# An antibody Fv against the toxin CcdB

The surface that this Fv covered on CcdB, a toxin from Azospirillaceae, consisted mostly of loops carrying prolines, histidines and aspartates, next to a hydrophobic patch built largely from strands. All structures and binding changes described here were computed, and none was measured at the bench.

Target sequence: MRHLDVCINPDAAGSPDHPVPYLLVVQGDHVEVATSRVVIPLARLHPGSPVARELTPVVEVAGERLVVMSPLIAGIPVRDIGPAVASLTERHSEIRRAIDVLTGDF

Starting Fv: VH: EVQLVQSGAEVKKPGESLKISCKGSGYIFIYSDIGWVRQMPGKGLEWMGIINNGFSDTRYSPSFQGQVTISADKSITTAYLQWSSLKASDTAMYYCARIIPFPPLFIDHWGQGTLVTVSS VL: DIVMTQTPLSSPVTLGQPASISCRSSQSVVDEFGFNYLYWLQQRPGQPPRLLIYEASNRSTGVPDRFSGSGAGTDFTLKISRVEAEDVGVYYCMQALQFPWTFGGGTKVEIK

Numbering runs sequentially along each chain. Antibody residues are marked VH or VL, and all others belong to CcdB.

At the start, CDR-H1 lay against the hydrophobic patch, which included Leu23, Pro41, Leu72 and Ile76. CDR-H3 covered the loop from Asp17 to Val20, and its VH Arg98 formed a salt bridge with Asp11. CDR-L1 met the loop from His46 to Gly48, while VL Tyr54 hydrogen-bonded to Asp17.

## Aromatic side chains across the interface

The first design combined VH phenylalanine 55 to asparagine with VH phenylalanine 106 to tyrosine, and it ranked worse than the start. VH Phe55 had grazed Leu72, and VH Phe106 had rested against Asp17, His18 and Pro19. Both mutations added polarity, but the mutant could not be placed reliably enough to show their effects.

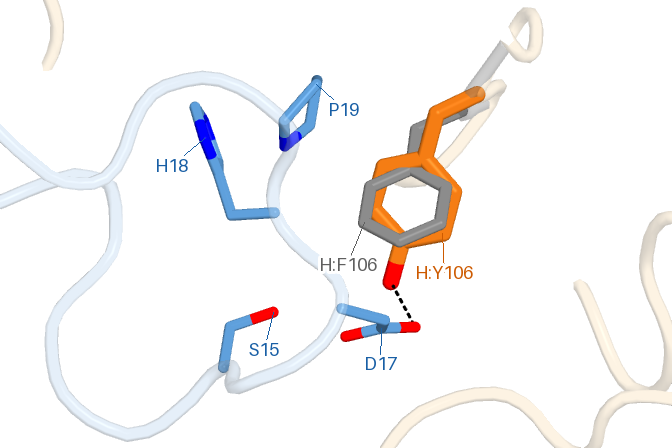
VH phenylalanine 106 to tyrosine, with the old side chain gray, the new one orange and target residues Ser15, Asp17, His18 and Pro19 blue. Each close-up shows one of several predicted models, with close polar atoms joined by dashes; the discussion ignores those that don't recur across predictions.

Changing both VH tyrosine 31 and VH phenylalanine 55 to methionine gave a design that ranked far worse. VH Tyr31 had covered Pro41 and Leu72 and hydrogen-bonded to the Leu72 backbone. Flexible methionines may have been poor substitutes for flat rings, although no trustworthy complex emerged to confirm this.

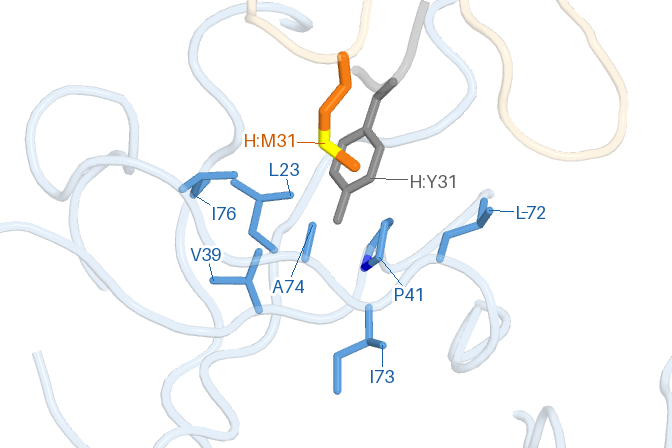
VH tyrosine 31 to methionine, near Val39, Pro41, Leu72 and Ala74.

VH tyrosine 31 to leucine, paired with VL phenylalanine 33 to tyrosine, underperformed badly in silico. The VH ring on Pro41 and Leu72 was again removed, while the VL ring that had lain on Pro47 and Gly48 acquired a hydroxyl. The new binding geometry was uncertain, and the starting Fv remained the incumbent.

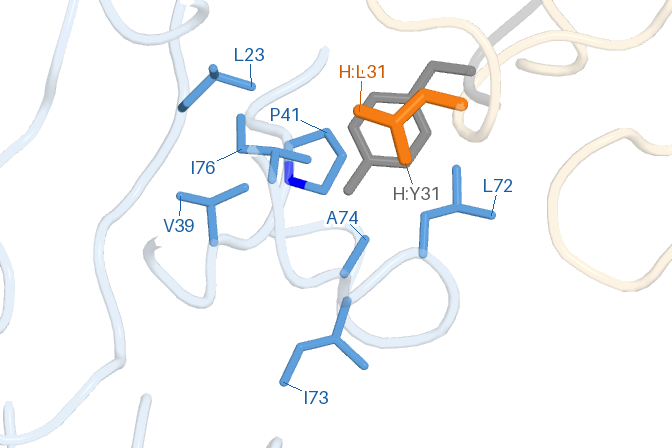
VH tyrosine 31 to leucine, beside Val39, Pro41, Leu72 and Ala74.

## The VL contacts and the rim

With VL phenylalanine 35 to valine and VL serine 60 to lysine, the modelled interface improved, and this design became the incumbent. Valine kept the ring's contacts with His46 and Pro47, and lysine just reached Asp17, where serine had made no lasting contact. VL Thr61 gained a backbone hydrogen bond to Asp17, VH Pro104 met His46, and His18 exchanged VH Phe106 for VH Ile100 as a partner. Either mutation could have driven this resettling.

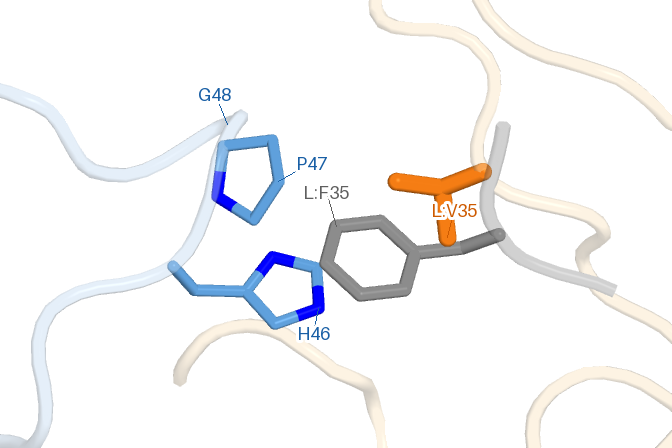
VL phenylalanine 35 to valine, with His46, Pro47 and Gly48.

VH glycine 26 to glutamate left the ranking essentially unchanged and was not kept. Both residues only brushed Asp11, so the added charge apparently sat too far out to matter. A contact gained between VH Ile28 and Asp80 brought no evident benefit.

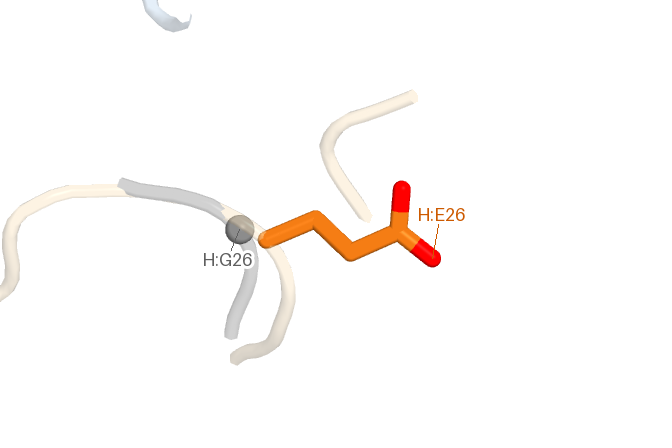
VH glycine 26 to glutamate, with no target residue close enough to draw.

## CDR-H3 against His18 and Pro19

Predicted affinity rose sharply on mutating VH isoleucine 100 to leucine, which was carried forward. Both isomers lay against His18 and Pro19, so the contacts alone did not explain the gain. Moving the branch away from the backbone may have let the side chain fit this loop more comfortably.

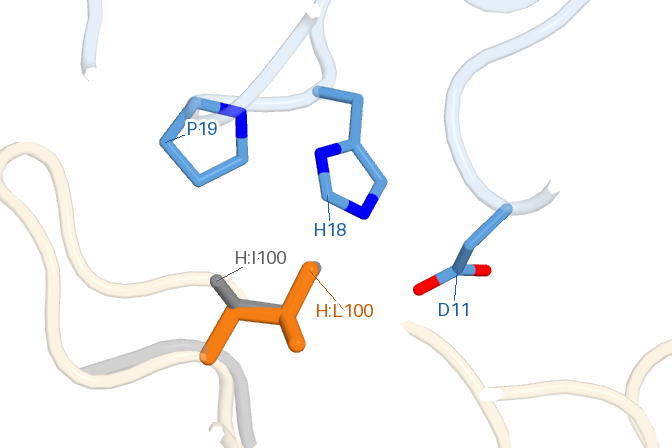
VH isoleucine 100 to leucine, with Asp11, His18 and Pro19.

The next design, VH tyrosine 27 to tryptophan with VH leucine 100 to tyrosine, ranked worse. Tryptophan stayed against Asp11, while the new tyrosine kept His18 and Pro19, added Val20 and hydrogen-bonded to Asp11. Extra contacts thus did not guarantee a better design, and one or both larger rings may have crowded the site.

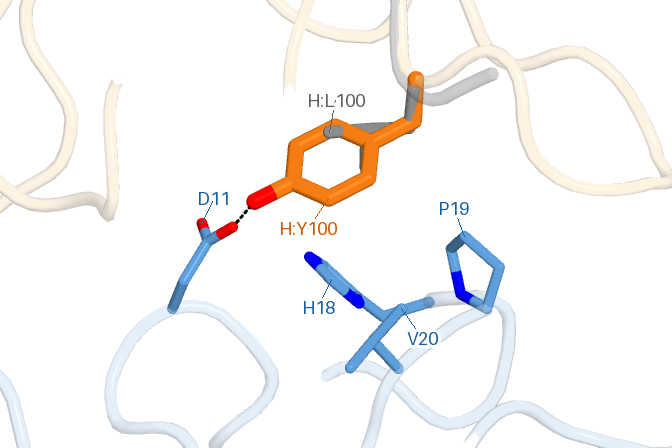
VH leucine 100 to tyrosine, among Asp11, His18, Pro19 and Val20.

## CDR-L1 and the Pro47 loop

VL valine 35 to serine ranked about level with the incumbent, which stayed in place. Serine lost Pro47 and only skimmed His46, while VH Pro103 picked up Gly48. Hydrophobic bulk at this VL position therefore seemed dispensable.

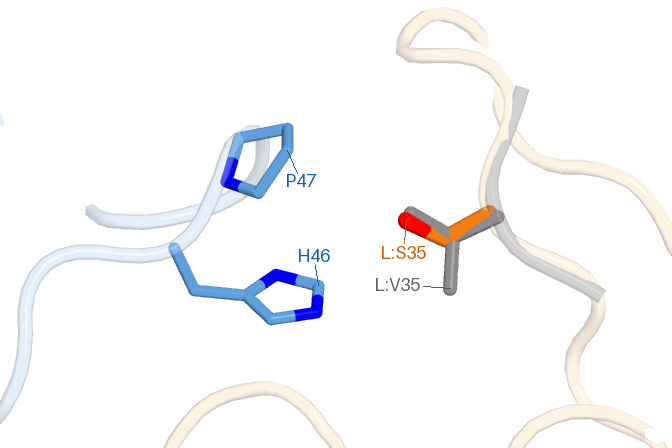
VL valine 35 to serine, beside His46 and Pro47.

On its own, VL phenylalanine 33 to tyrosine made little difference to predicted affinity and was not retained. Either ring lay over Pro47 and Gly48. This tolerance pointed to VH Leu31 as the likelier problem in the earlier pairing, although the background had since changed.

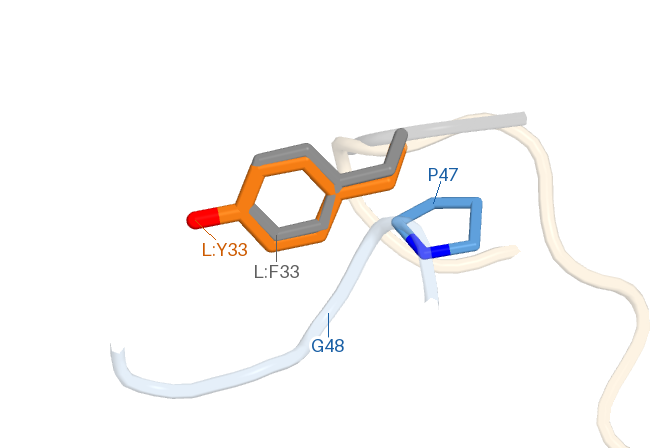
VL phenylalanine 33 to tyrosine, next to Pro47 and Gly48.

## The CDR-H3 tip and its flanks

When VH phenylalanine 102 was changed to leucine, the modelled interface deteriorated severely. The ring had spanned Pro19, Val20, Ala43, Met69 and Leu72, whereas leucine reached only Pro19 and Leu72. A new contact between VH Tyr31 and Ala74 did not compensate. The broad ring probably served to bridge separate stretches of the target.

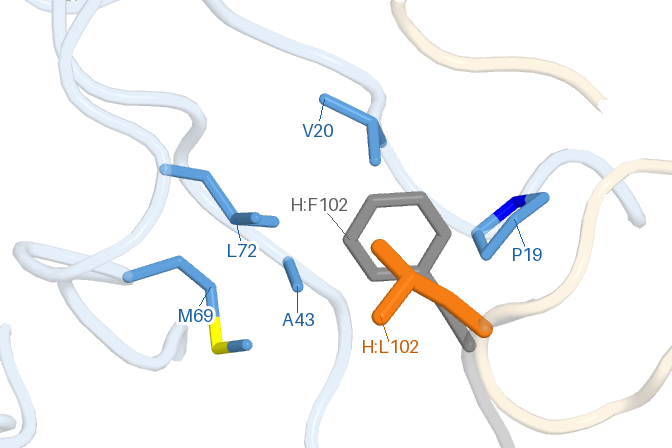
VH phenylalanine 102 to leucine, among Pro19, Val20, Ala43, Met69 and Leu72.

VH proline 103 to glycine, together with VH phenylalanine 106 to tyrosine, underperformed in silico. Tyrosine preserved the contacts with Asp17 and Pro19, but glycine gave up most of proline's contact with His46. That histidine also lost its packing against VL Val35 and its hydrogen bond with VL Glu55. A loosened CDR-H3 was a plausible cause, though the tyrosine could also have contributed.

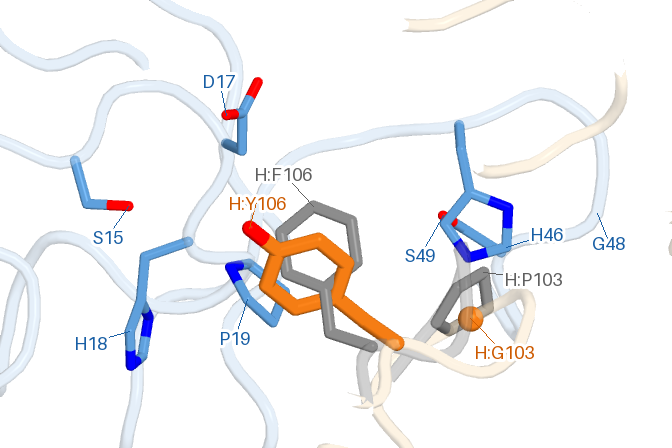
VH proline 103 to glycine and VH phenylalanine 106 to tyrosine, with Asp17, Pro19, His46 and Gly48.

A design carrying VH tyrosine 31 to phenylalanine and VH phenylalanine 106 to leucine outperformed the incumbent in silico and replaced it. VH Phe31 gave up the hydrogen bond to the Leu72 backbone but added Val39 and Ala74 to Pro41 and Leu72, an apolar setting suited to a bare ring. VH Leu106 kept Asp17 and released Pro19, while VL Lys60 closed on Asp17 in a salt bridge. The credit could not be divided between the mutations.

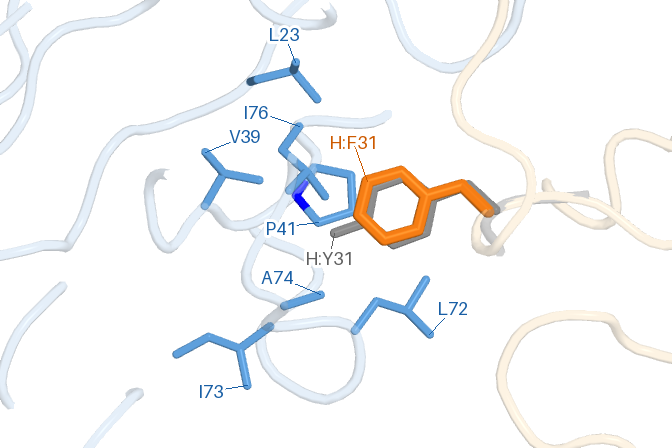
VH tyrosine 31 to phenylalanine, with Val39, Pro41, Leu72 and Ala74.

Predicted affinity fell with VH phenylalanine 102 to tyrosine plus VL phenylalanine 33 to valine. Tyrosine held Pro19, Val20 and Leu72 but lost Met69. Valine kept only Pro47, which VL Val35 lost, and Gly48 passed to VH Pro103. A hydroxyl in hydrophobic surroundings, thinner coverage by CDR-L1, or both might have been responsible.

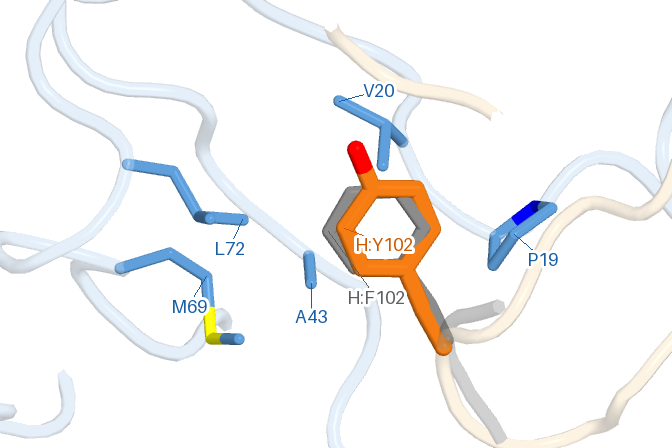
VH phenylalanine 102 to tyrosine, near Pro19, Val20, Met69 and Leu72.

Combining VH isoleucine 30 to tyrosine with VL phenylalanine 33 to valine ranked far worse. VH Ile30 had grazed Ala74 and Ile76, and tyrosine settled against Ala74. The valine now scarcely reached Pro47 and Gly48; again VL Val35 lost Pro47 and VH Pro103 gained Gly48. VL Val33 was thus suspect in both designs, but was never tested alone.

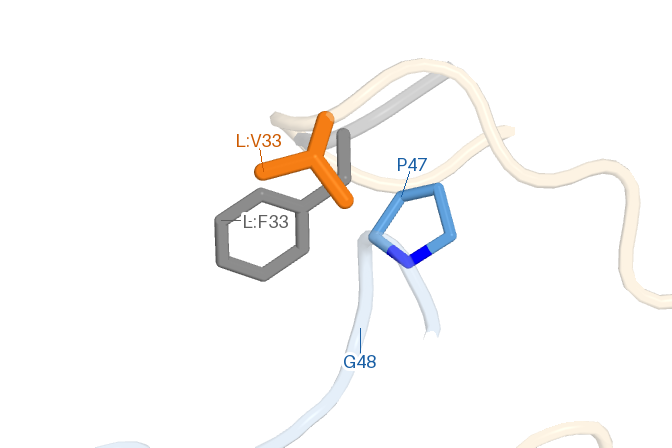
VL phenylalanine 33 to valine, beside Pro47 and Gly48.

## CDR-H1 between Asp11 and Asp80

The modelled interface deteriorated after VH tyrosine 27 was mutated to asparagine. Tyrosine had leaned on Asp11, whereas asparagine lay against Asp80 and hydrogen-bonded to it. Neighbouring VH Ile28 lost Leu23, Ile76 and Asp80, suggesting that the new polar bond came at the expense of more useful packing.

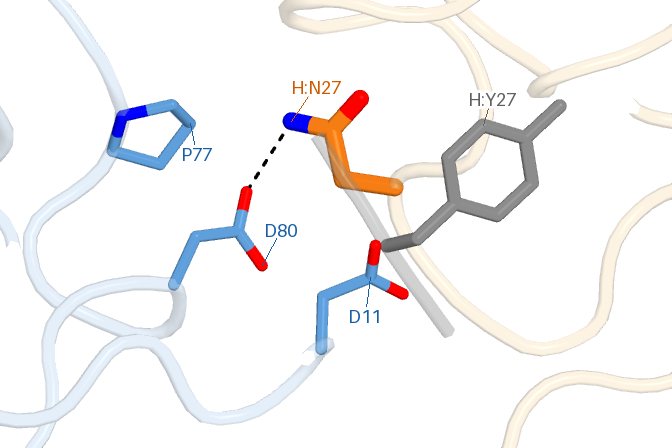
VH tyrosine 27 to asparagine, with Asp11, Pro77 and Asp80.

## CDR-H3 along the Asp17 loop

Reverting VH leucine 100 to isoleucine made predicted affinity fall steeply. His18 and Pro19 remained in contact, but VL Lys60 lost its packing and salt bridge with Asp17. The preference for leucine had now held in two backgrounds, consistent with side-chain shape influencing how this loop was seated.

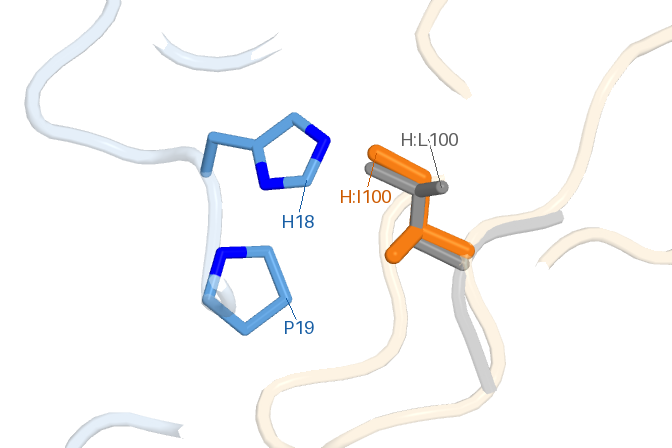
VH leucine 100 to isoleucine, next to His18 and Pro19.

VH proline 104 to methionine underperformed by a wide margin in silico. Methionine kept His46 and added Pro19, but its neighbours rearranged. VH Phe102 left Pro19 and Val20 for Pro50, VH Pro103 gained Pro19 and Ala43, and VH Phe31 lost Val39. Proline's constrained backbone had probably helped to aim VH Phe102.

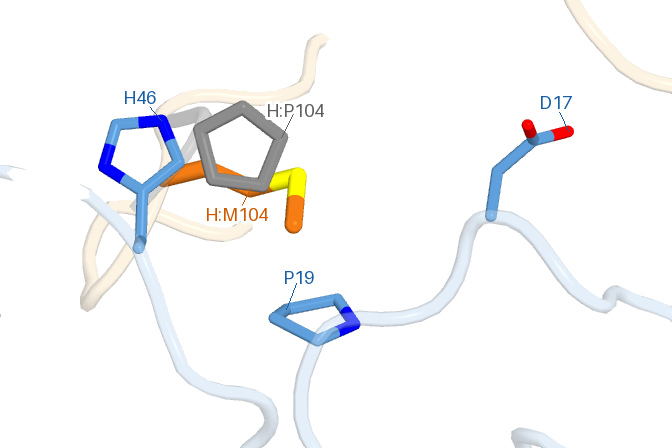
VH proline 104 to methionine, with Asp17, Pro19 and His46.

Shortening VH leucine 106 to valine gave a design that ranked worse. Valine hardly reached Asp17, against which leucine had packed, and VL Lys60 lost its contact and salt bridge there, although VH Pro103 gained Gly48. Leucine's extra reach may have helped to position the aspartate.

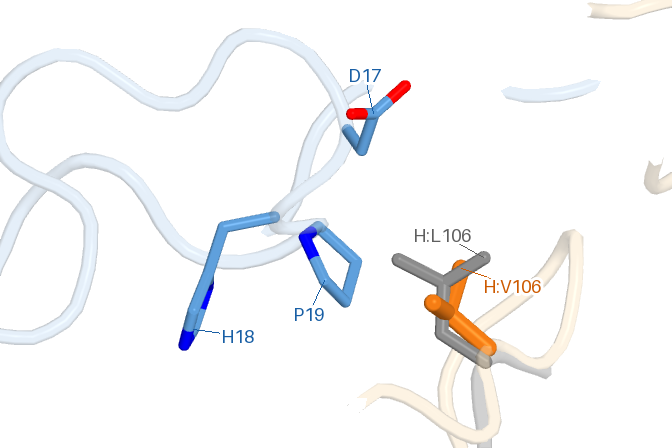
VH leucine 106 to valine, near Asp17, His18 and Pro19.

## The interface as a whole

The best design of the series carried VH Phe31, VH Leu100, VH Leu106, VL Val35 and VL Lys60. It ranked far better than the start, and its interface was predicted with confidence.

Final Fv: VH: EVQLVQSGAEVKKPGESLKISCKGSGYIFIFSDIGWVRQMPGKGLEWMGIINNGFSDTRYSPSFQGQVTISADKSITTAYLQWSSLKASDTAMYYCARILPFPPLLIDHWGQGTLVTVSS VL: DIVMTQTPLSSPVTLGQPASISCRSSQSVVDEFGVNYLYWLQQRPGQPPRLLIYEASNRKTGVPDRFSGSGAGTDFTLKISRVEAEDVGVYYCMQALQFPWTFGGGTKVEIK

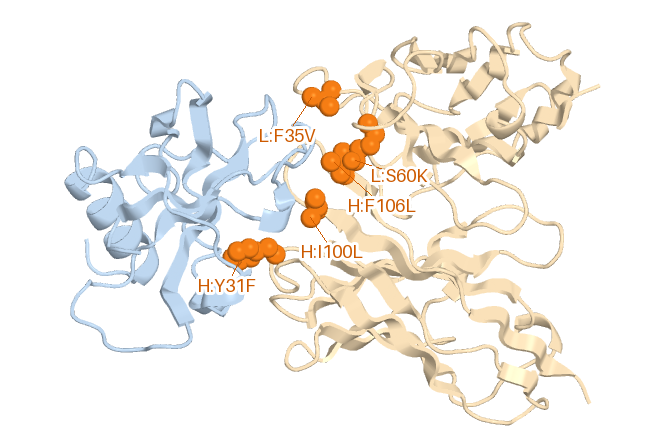
The final complex, with CcdB pale blue, the Fv pale orange and side chains that differ from the start as orange spheres.

The predictions favored a precisely shaped, hydrophobic CDR-H3. Single mutations gave the strongest support to VH Leu100 against His18 and Pro19, VH Phe102 across Pro19, Val20, Met69 and Leu72, and a rigid VH Pro104 beside His46. They also favored leucine over valine at VH 106, and tyrosine over asparagine at VH 27. Paired mutations suggested, less firmly, a ring at VH 31 on the hydrophobic patch, another at VL 33 over Pro47, and proline at VH 103.

Around this core, the favored model met Asp11 with VH Arg98, His46 with VL Glu55, and Asp17 with VL Tyr54, VL Lys60 and VL Thr61, though none of these polar partners was tested in isolation. VH 26 and VL 35 tolerated the changes tried. The predictions argued against beta-branching at VH 100 or 106, shrinking the VH 102 ring, replacing the CDR-H3 tip prolines, and gaining a hydrogen bond at the cost of established hydrophobic packing.